# Designing a minibinder against a resolvase helix-turn-helix protein

The target is a resolvase helix-turn-helix (HTH) domain-containing protein from Alphaproteobacteria, and the sequence shown may be just one domain of it.

Target sequence: MTQYDPAPAIALIASIQTQLDRLKALVQTSQATPDPKDARNKLPDGKLTPRGVEVCYRLFDAGKTRYAVSEAMGISYGAATYRYGAWEKEGGPDREKQPLA

The starting binder is a helical protein of 79 residues: MTKEEVLKILEELKDIFVEEIRKEVKSKEKAEKAVEMMIDIVEDFKKNPEDGEFLLDATEEEIERLFRDSFEEILREVS

Predicted complex (target, then binder):
């Protein structure tokens, strides 16, 4: 009997898994580019919704300063500062990201 | 810590860093903007203390670091 060599098939499987990981990351990156001025980010009184909090955190993930976030989202510097502190406490860029509702 | 204890620390740190801004920032207009941003940190805690609730578990050193990081960022923005 000729012995079958599975190595080429295993290598192909690994390549497909890598490409699926890249596609997943690409889709997640597209979903991670939220509009900071979206009306769903804030309540009428200006307080951040859970969606707005995650949008704020994604701006920090991208390296935006507290000042840049305050201007982009239309919140005070103090509010952005407290979001930054909470973001760091939750693990910063390594935190468990929440879906945008 | 309690919210009152955190607020006391925030007020004390604000006073320290406001004084440093006035010493280090030459432009009166830029200094006033930077001071306003430091004041916002304290005033927003008073208005929405739930947003700063993570500070109840923080040490005074961690709260000072938050202010110091803000101070350094503000100086870069107004420079």
């Amino acid at each position: 009997m000729t012995q079958y060599d599975p190595a080429p098939a295993i290598a192909l499987i690994a390549s497909i898994q890598t490409q699926l990981d890249r596609l997943k990351a690409l889709v997640q990156t597209s979903q991670a580019t939220p509009d900071p001025k979206d009306a769903r980010n804030k309540l009428p009184d200006g307080k951040l919704t859970p969606r707005g909090v995650e949008v704020c955190y994604r701006l920090f993930d991208a390296g935006k300063t507290r000042y840049a976030v305050s201007e982009a989202m239309g919140i005070s510097y103090g509010a952005a500062t407290y979001r930054y502190g909470a973001w760091e406490k939750e693990g910063g860029p390594d935190r468990e990201k929440q879906p945008l509702a | 810590m309690t919210k009152e204890e955190v607020l006391k620390i925030l007020e004390e740190l604000k006073d320290i860093f406001v004084e440093e801004i006035r010493k280090e920032v030459k432009s009166k207009e830029k200094a006033e903007k930077a001071v306003e941003m430091m004041i916002d940190i304290v005033e927003d805690f008073k208005k929405n203390p739930e947003d700063g609730e993570f500070l109840l578990d923080a040490t005074e050193e961690e709260i000072e670091r938050l202010f110091r990081d803000s101070f350094e960022e503000i100086l870069r923005e107004v420079s």

The site is mostly helical. It includes the target's Arg66 and Tyr67 and the stretch from Tyr77 to Tyr82, with Lys47, Thr65 and Ser76 in adjoining loops. Every structure and binding outcome here is predicted by computation, and none is measured. Each round alters the baseline, the best design so far. Substituted residues belong to the binder, and the partners they touch belong to the target.

1. Alanine goes in place of Lys33, valine in place of Leu66 and tyrosine in place of Ser70. Lys33 rests against Tyr67 and Leu66 against Thr81, while Ser70 touches Tyr77 and hydrogen-bonds to Arg66. There is reason to expect that these substitutions make binding much weaker. No reliable complex emerges, so lost packing cannot be told apart from crowding by the new ring. The starting design remains the baseline.

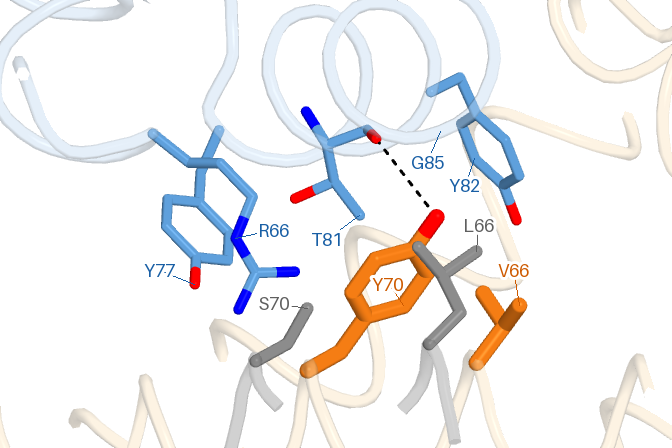
Tyrosine in place of Ser70 and valine in place of Leu66 near the target's Arg66, Tyr77 and Thr81, with old side chains gray, new ones orange and target residues blue. The close-ups each come from a single predicted structure, whose polar contacts are dashed; a bond that most other predictions lack is treated as absent in the text.

2. Tyrosine replaces Asp69, which grazes Arg66; lysine replaces Ile74, which lies against Tyr77; and methionine replaces Glu77, which lies against Tyr67. After these substitutions, the binder is predicted to bind far more loosely. Its placement becomes uncertain. A charge at the hydrophobic contact with Tyr77 is one possible cause, though it is not tested alone. The baseline stays.

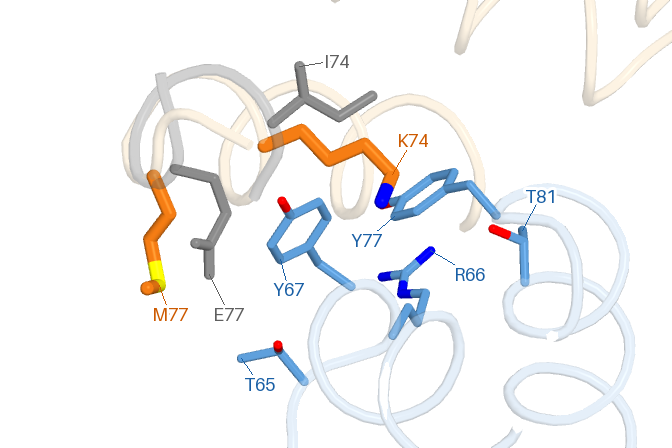
Lysine in place of Ile74 and methionine in place of Glu77, overlaid on the earlier pose near the target's Tyr67 and Tyr77.

3. Tyrosine takes the place of Phe54, which sits against Tyr82, Gly85 and Ala86. Here's the takeaway for this substitution: predicted binding holds steady. The tyrosine keeps those contacts, reaches Lys89 and hydrogen-bonds to the Tyr82 backbone. The new bond may only repay the cost of taking the hydroxyl out of water. Phenylalanine is retained.

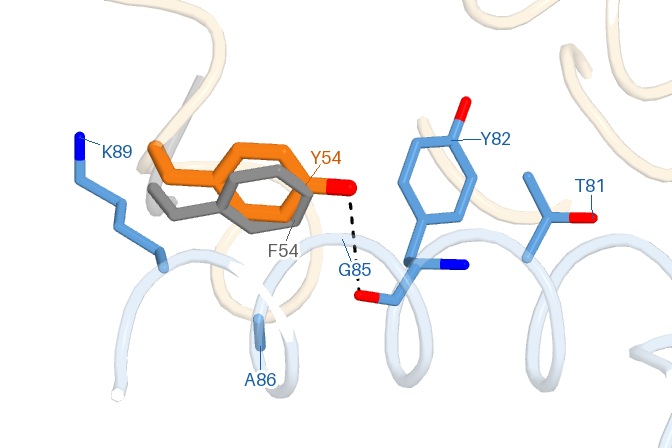
Tyrosine in place of Phe54, with the target's Tyr82, Gly85, Ala86 and Lys89.

4. Histidine goes in place of Asp44, which touches Gly78 and hydrogen-bonds to Ser76 and the backbone of Gly78 and Ala79. There is reason to expect that histidine makes binding stronger. Its ring settles against Gly78, Ala79 and Tyr82, while the binder's Asp40 takes up hydrogen bonds to Ser76 and the Gly78 backbone. Glycine and alanine leave room for a flat ring, so the binder probably gains packing while keeping a polar anchor. His44 joins the baseline.

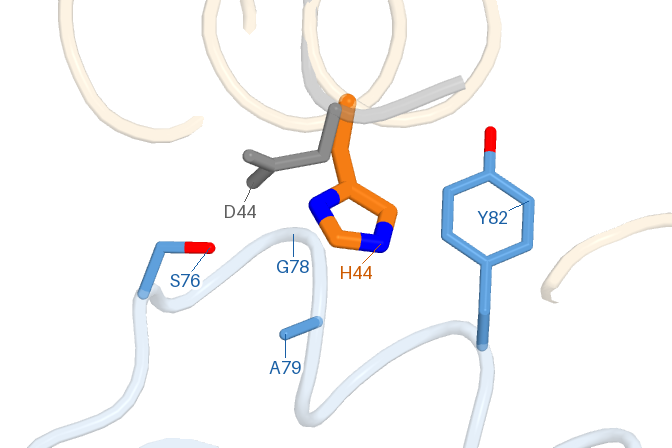
Histidine in place of Asp44, with the target's Ser76, Gly78, Ala79 and Tyr82.

5. Alanine replaces Ser70, which hydrogen-bonds to Arg66 and meets Tyr77 through both packing and a backbone hydrogen bond. After this substitution, the binder is expected to bind as before. Alanine loses the bond to Arg66 but keeps both Tyr77 contacts, suggesting that the hydroxyl is dispensable in this setting. The baseline keeps serine.

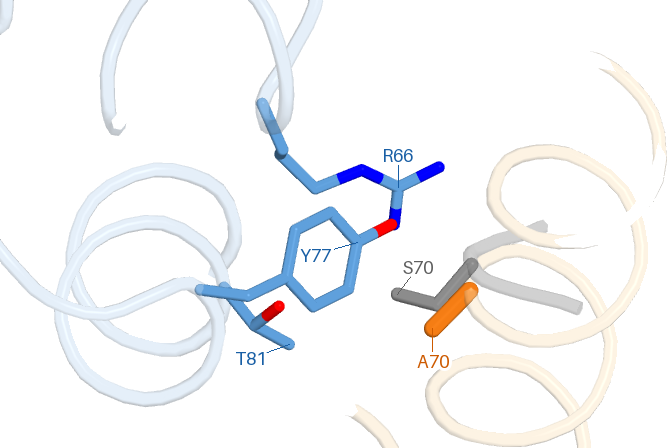
Alanine in place of Ser70, with the target's Arg66, Tyr77 and Thr81.

6. Arginine replaces Glu50, and methionines replace Phe54 and Ile74. Glu50 forms a salt bridge with Lys47, Phe54 covers Tyr82, Gly85 and Ala86, and Ile74 touches Tyr77. Here's the takeaway for the trio: predicted binding deteriorates sharply. The model finds no convincing fit. Arginine would face a like charge, and flexible methionines may pack less well, but these effects cannot be separated. None is kept.

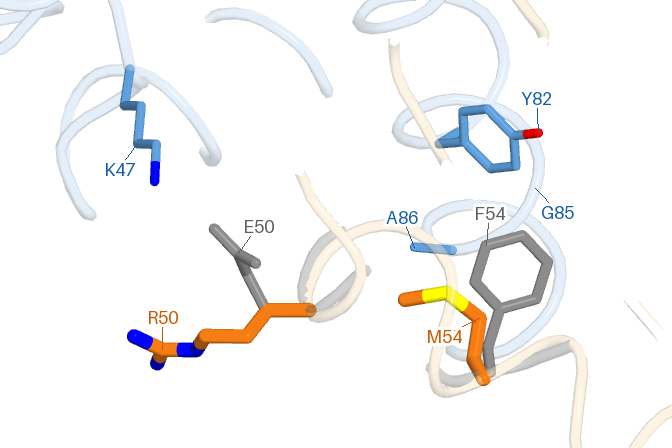
Methionine in place of Phe54 and arginine in place of Glu50, overlaid on the earlier pose beside the target's Lys47, Tyr82, Gly85 and Ala86.

7. Serine takes the place of Asp40, which hydrogen-bonds to Ser76 and the backbone of Tyr77 and Gly78. There is reason to expect that serine makes binding stronger. Only the bond to Gly78 remains, so the contacts alone do not explain the gain. A small, neutral hydroxyl may be cheaper to bury here than a carboxylate, which holds water tightly. Ser40 is carried forward.

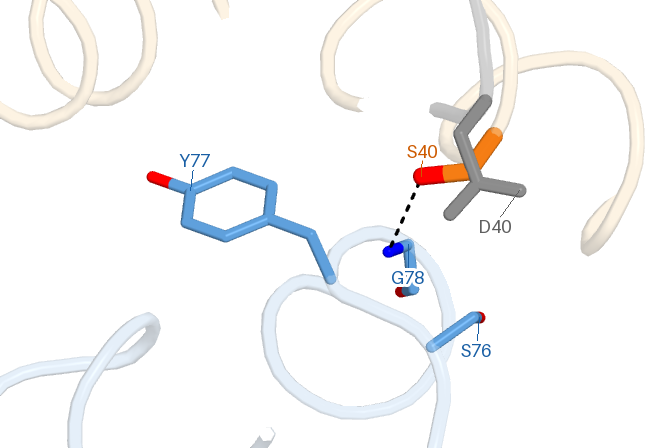
Serine in place of Asp40, with the target's Ser76, Tyr77 and Gly78.

8. Alanine again replaces Ser70, now in the baseline carrying Ser40, where the old residue bonds to Arg66 and touches Tyr77. After this substitution, the binder is predicted to bind far more loosely. The pose shifts and alanine makes no lasting contact. The binder also loses hydrogen bonds from Lys33 to Tyr67 and from the Ile41 backbone to Tyr82. With fewer polar anchors at position 40 than in round 5, it may depend more on Ser70, which stays.

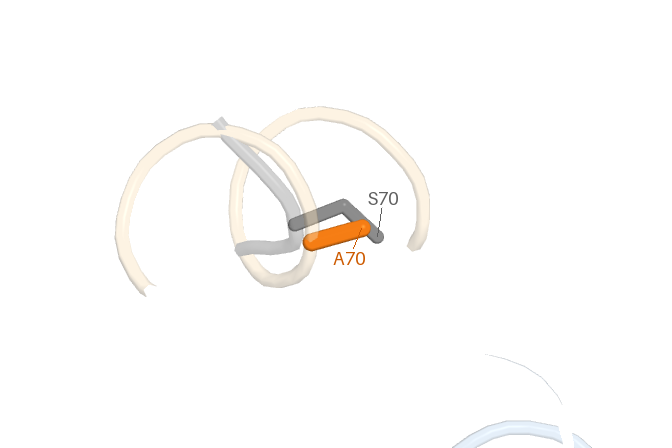
Alanine in place of Ser70, with the old binder overlaid on the new pose and no target residue near enough to draw.

9. Alanine goes in place of Asp51, which forms a salt bridge with Arg83. Here's the takeaway for this substitution: predicted binding deteriorates greatly. No dependable pose is found. A methyl group cannot pair with arginine, and the lost attraction may have helped orient this baseline. Aspartate is retained.

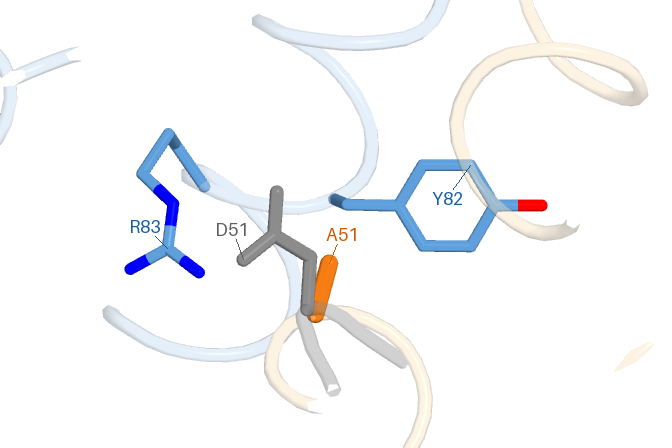
Alanine in place of Asp51, overlaid on the earlier pose near the target's Tyr82 and Arg83.

10. Tryptophan replaces Leu10, a first-helix residue that only brushes Tyr82. There is reason to expect that tryptophan makes binding much weaker. It finds no stable partner, while the binder's Ile41 loses its hold on Tyr82 and Ser70 stops packing against Tyr77. The bulky ring probably disturbs neighbouring binder helices. The baseline is unchanged.

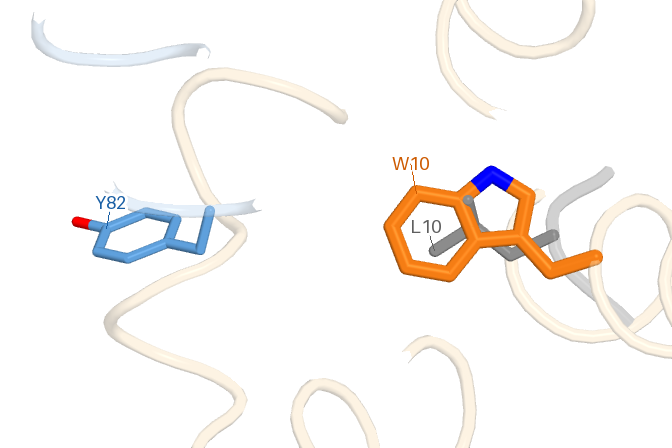
Tryptophan in place of Leu10, with the target's Tyr82.

11. Glutamine takes the place of Asp51, the salt-bridge partner of Arg83. After this substitution, the binder is predicted to bind more loosely. Glutamine merely skims Tyr82 and Arg83, and a hydrogen bond from the binder's Asp69 backbone to Arg66 disappears. The penalty is smaller than with alanine, but a neutral amide seems an incomplete stand-in for the acid. Asp51 stays.

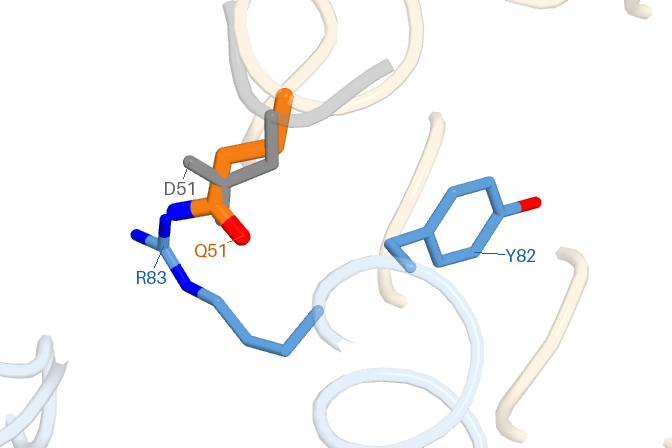
Glutamine in place of Asp51, with the target's Tyr82 and Arg83.

12. Leucine replaces Phe45, glutamine replaces Glu50 and leucine replaces Ser70. The old residues contact Tyr82, Lys47, and Arg66 and Tyr77, respectively. Here's the takeaway for this set: predicted binding deteriorates steeply. The complex cannot be modelled with confidence. An aromatic contact, a charge pair and a small hydrogen-bonding group all go at once, so none can be singled out. The baseline stands.

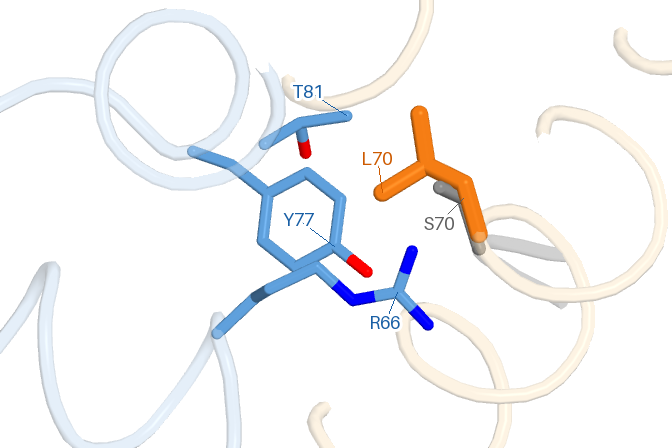
Leucine in place of Ser70, overlaid on the earlier pose near the target's Arg66, Tyr77 and Thr81.

13. Serine replaces Thr2, tyrosine replaces Phe54 and aspartate replaces Glu73. Thr2 has no regular partner, and Phe54 covers Tyr82, Gly85 and Ala86. Glu73 forms a salt bridge with Arg66, hydrogen-bonds to Tyr77 and the backbone of Arg66 and Tyr67, and touches Thr65. There is reason to expect that the combination makes binding neither stronger nor weaker. Tyr54 again bonds to the Tyr82 backbone. Asp73 gives up the backbone bonds but keeps the salt bridge and the Tyr77 bond, which may be the more important pair. Nothing is carried forward.

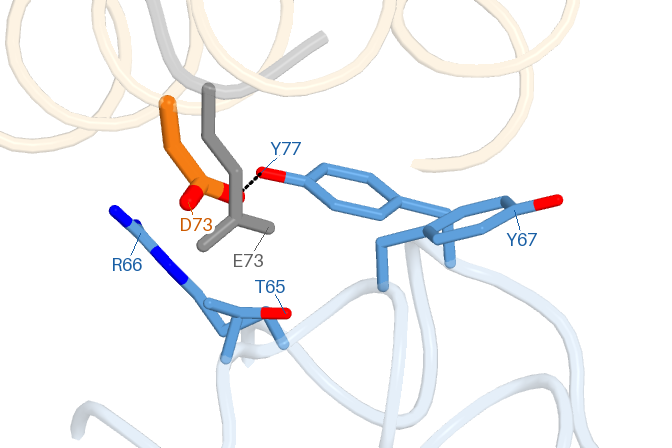
Aspartate in place of Glu73, with the target's Thr65, Arg66, Tyr67 and Tyr77.

14. Threonine replaces Phe54, alanine replaces Leu66 and isoleucine replaces Glu73. These residues lie against Tyr82, against Thr81, and within the polar network around Arg66 and Tyr77, respectively. After the three substitutions, the binder is expected to bind far more loosely. No trustworthy arrangement appears. Isoleucine can form neither a salt bridge nor a side-chain hydrogen bond, though the two shortened side chains may also contribute. The baseline remains.

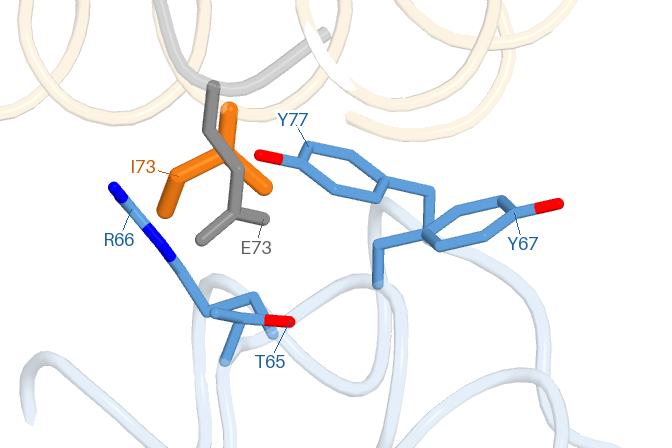
Isoleucine in place of Glu73, overlaid on the earlier pose near the target's Thr65, Arg66, Tyr67 and Tyr77.

15. Isoleucine goes in place of Asp51, which pairs with Arg83. Here's the takeaway for isoleucine: predicted binding deteriorates severely. As with alanine, the binder has no well-defined position, suggesting that hydrophobic bulk cannot make up for the acid. Aspartate is kept.

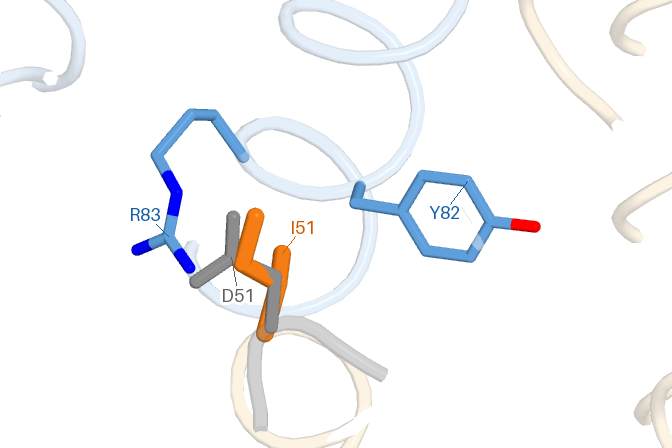
Isoleucine in place of Asp51, overlaid on the earlier pose near the target's Tyr82 and Arg83.

16. Glutamine replaces Leu10, which skirts Tyr82; methionine replaces Leu66, which touches Thr81; and aspartate replaces Glu73, the partner of Arg66 and Tyr77. There is reason to expect that together they make binding stronger. Neither Gln10 nor Met66 holds a steady contact, while Asp73 keeps the salt bridge and the Tyr77 bond. The binder's Asp69 now also pairs with Arg66, although its Arg76 brings a like charge close. Asp51 leaves Arg83 to rest on Tyr82, and Ile41 lets go of Tyr82. The added charge pair may help, but no single substitution can be credited. All three enter the baseline.

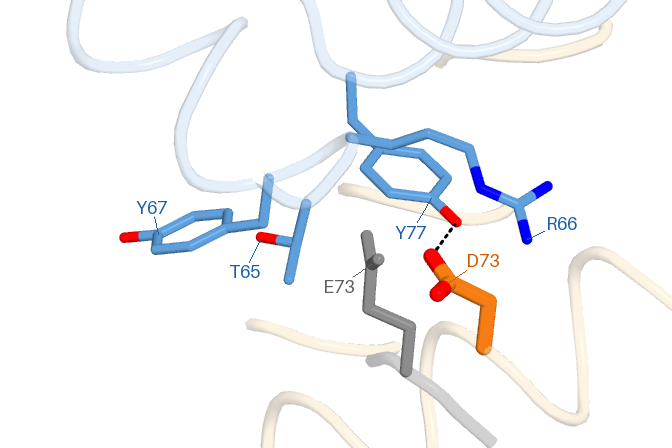
Aspartate in place of Glu73, beside the target's Thr65, Arg66, Tyr67 and Tyr77.

17. Arginine takes the place of Ser40, which hydrogen-bonds to the Gly78 backbone. After this substitution, the binder is predicted to bind much more loosely. Arginine only grazes Gly78, the pose moves, and the binder's Lys33 and Asp51 slip off Tyr67 and Tyr82. A long, positive side chain seems ill suited to such a close approach to the backbone. Serine stays.

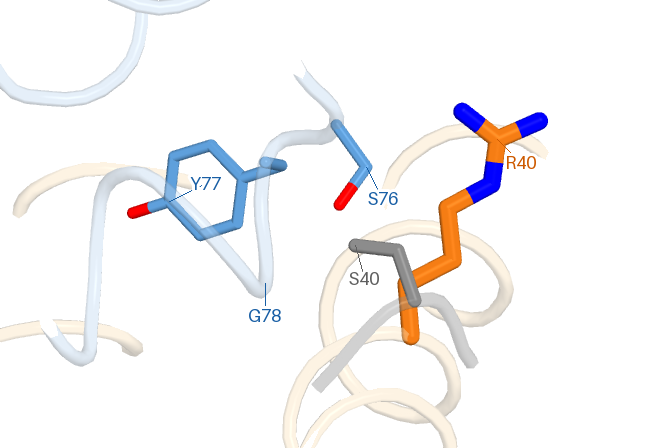
Arginine in place of Ser40, with the target's Ser76, Tyr77 and Gly78.

18. Isoleucine again replaces Asp51, which in this baseline rests on Tyr82. Here's the takeaway for this substitution: predicted binding deteriorates. Isoleucine also lies against Tyr82, the binder's Gln10 gains a hydrogen bond to that residue, and Ile41 reaches Gly78 and Thr81. These contacts do not explain the decline, though the absence of a salt bridge to lose may make it milder than in round 15. Asp51 is retained.

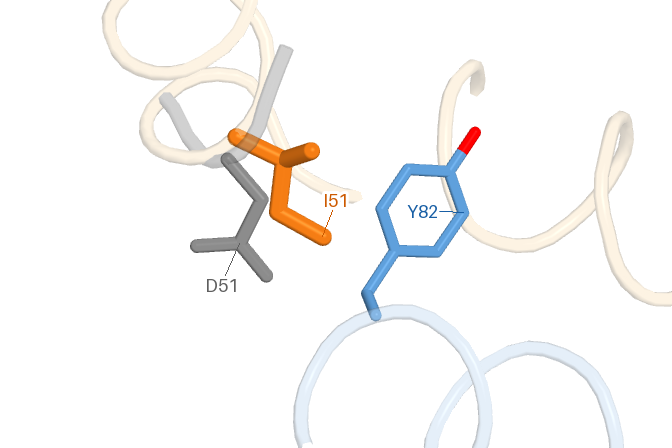
Isoleucine in place of Asp51, with the target's Tyr82.

19. Phenylalanine replaces Ile41, which touches Tyr77; glutamine replaces Asp51, which touches Tyr82; and glutamate replaces Asp73, which engages Arg66 and Tyr77. There is reason to expect that these substitutions make binding much weaker. Phe41 lies against Gly78, Thr81 and Tyr82 instead, Gln51 moves to Arg83, and Glu73 adds a bond to the Arg66 backbone. The binder loses the Asp69 salt bridge with Arg66 and the Glu77 hydrogen bond to Thr65. These losses may outweigh the new packing, but the substitution responsible is unclear. The baseline holds.

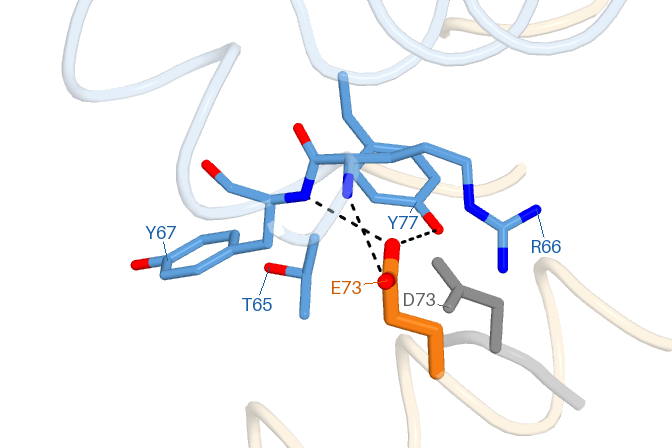
Glutamate in place of Asp73, with the target's Thr65, Arg66, Tyr67 and Tyr77.

The best design overall comes from round 16 and carries Gln10, Ser40, His44, Met66 and Asp73. Its interface is modelled with confidence, and it is predicted to bind far better than the starting design.

Final sequence: MTKEEVLKIQEELKDIFVEEIRKEVKSKEKAEKAVEMMISIVEHFKKNPEDGEFLLDATEEEIERMFRDSFEDILREVS

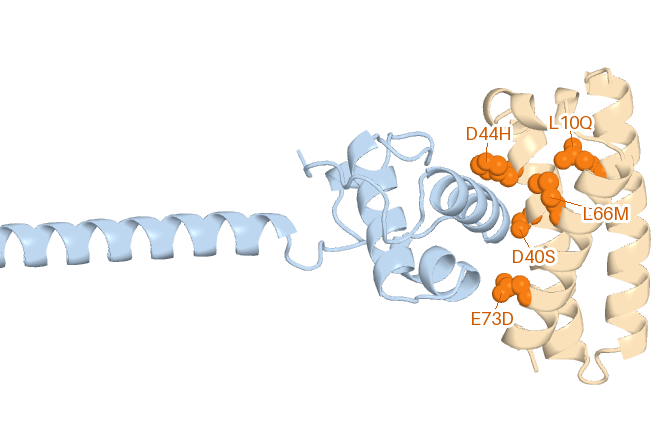
The whole final complex, with the target pale blue, the binder pale orange and side chains that differ from the start shown as orange spheres.

The predictions favor a binder that covers the target's three tyrosines. Lys33, Met37 and Glu77 lie against the target's Tyr67; Met37, Ile41 and Ile74 against its Tyr77; and His44, Phe45, Asp51 and Phe54 against its Tyr82. Beside the target's Gly78, the clearest preferences are a small, neutral hydrogen-bonding residue at binder position 40 and a histidine ring at 44. Position 54 accepts phenylalanine or tyrosine.

Around this packing, the favored design places acids at 69 and 73 for the target's Arg66 and at 50 for its Lys47, although none of these is tested alone. Aspartate at 51 outperforms every replacement tried, even once its salt bridge is gone, and serine is the safer choice at 70. The predictions argue against tryptophan at 10, arginine at 40 and uncharged residues at 51. They also caution against assuming that extra contacts mean tighter predicted binding, or that a substitution tolerated in one baseline will be tolerated in the next.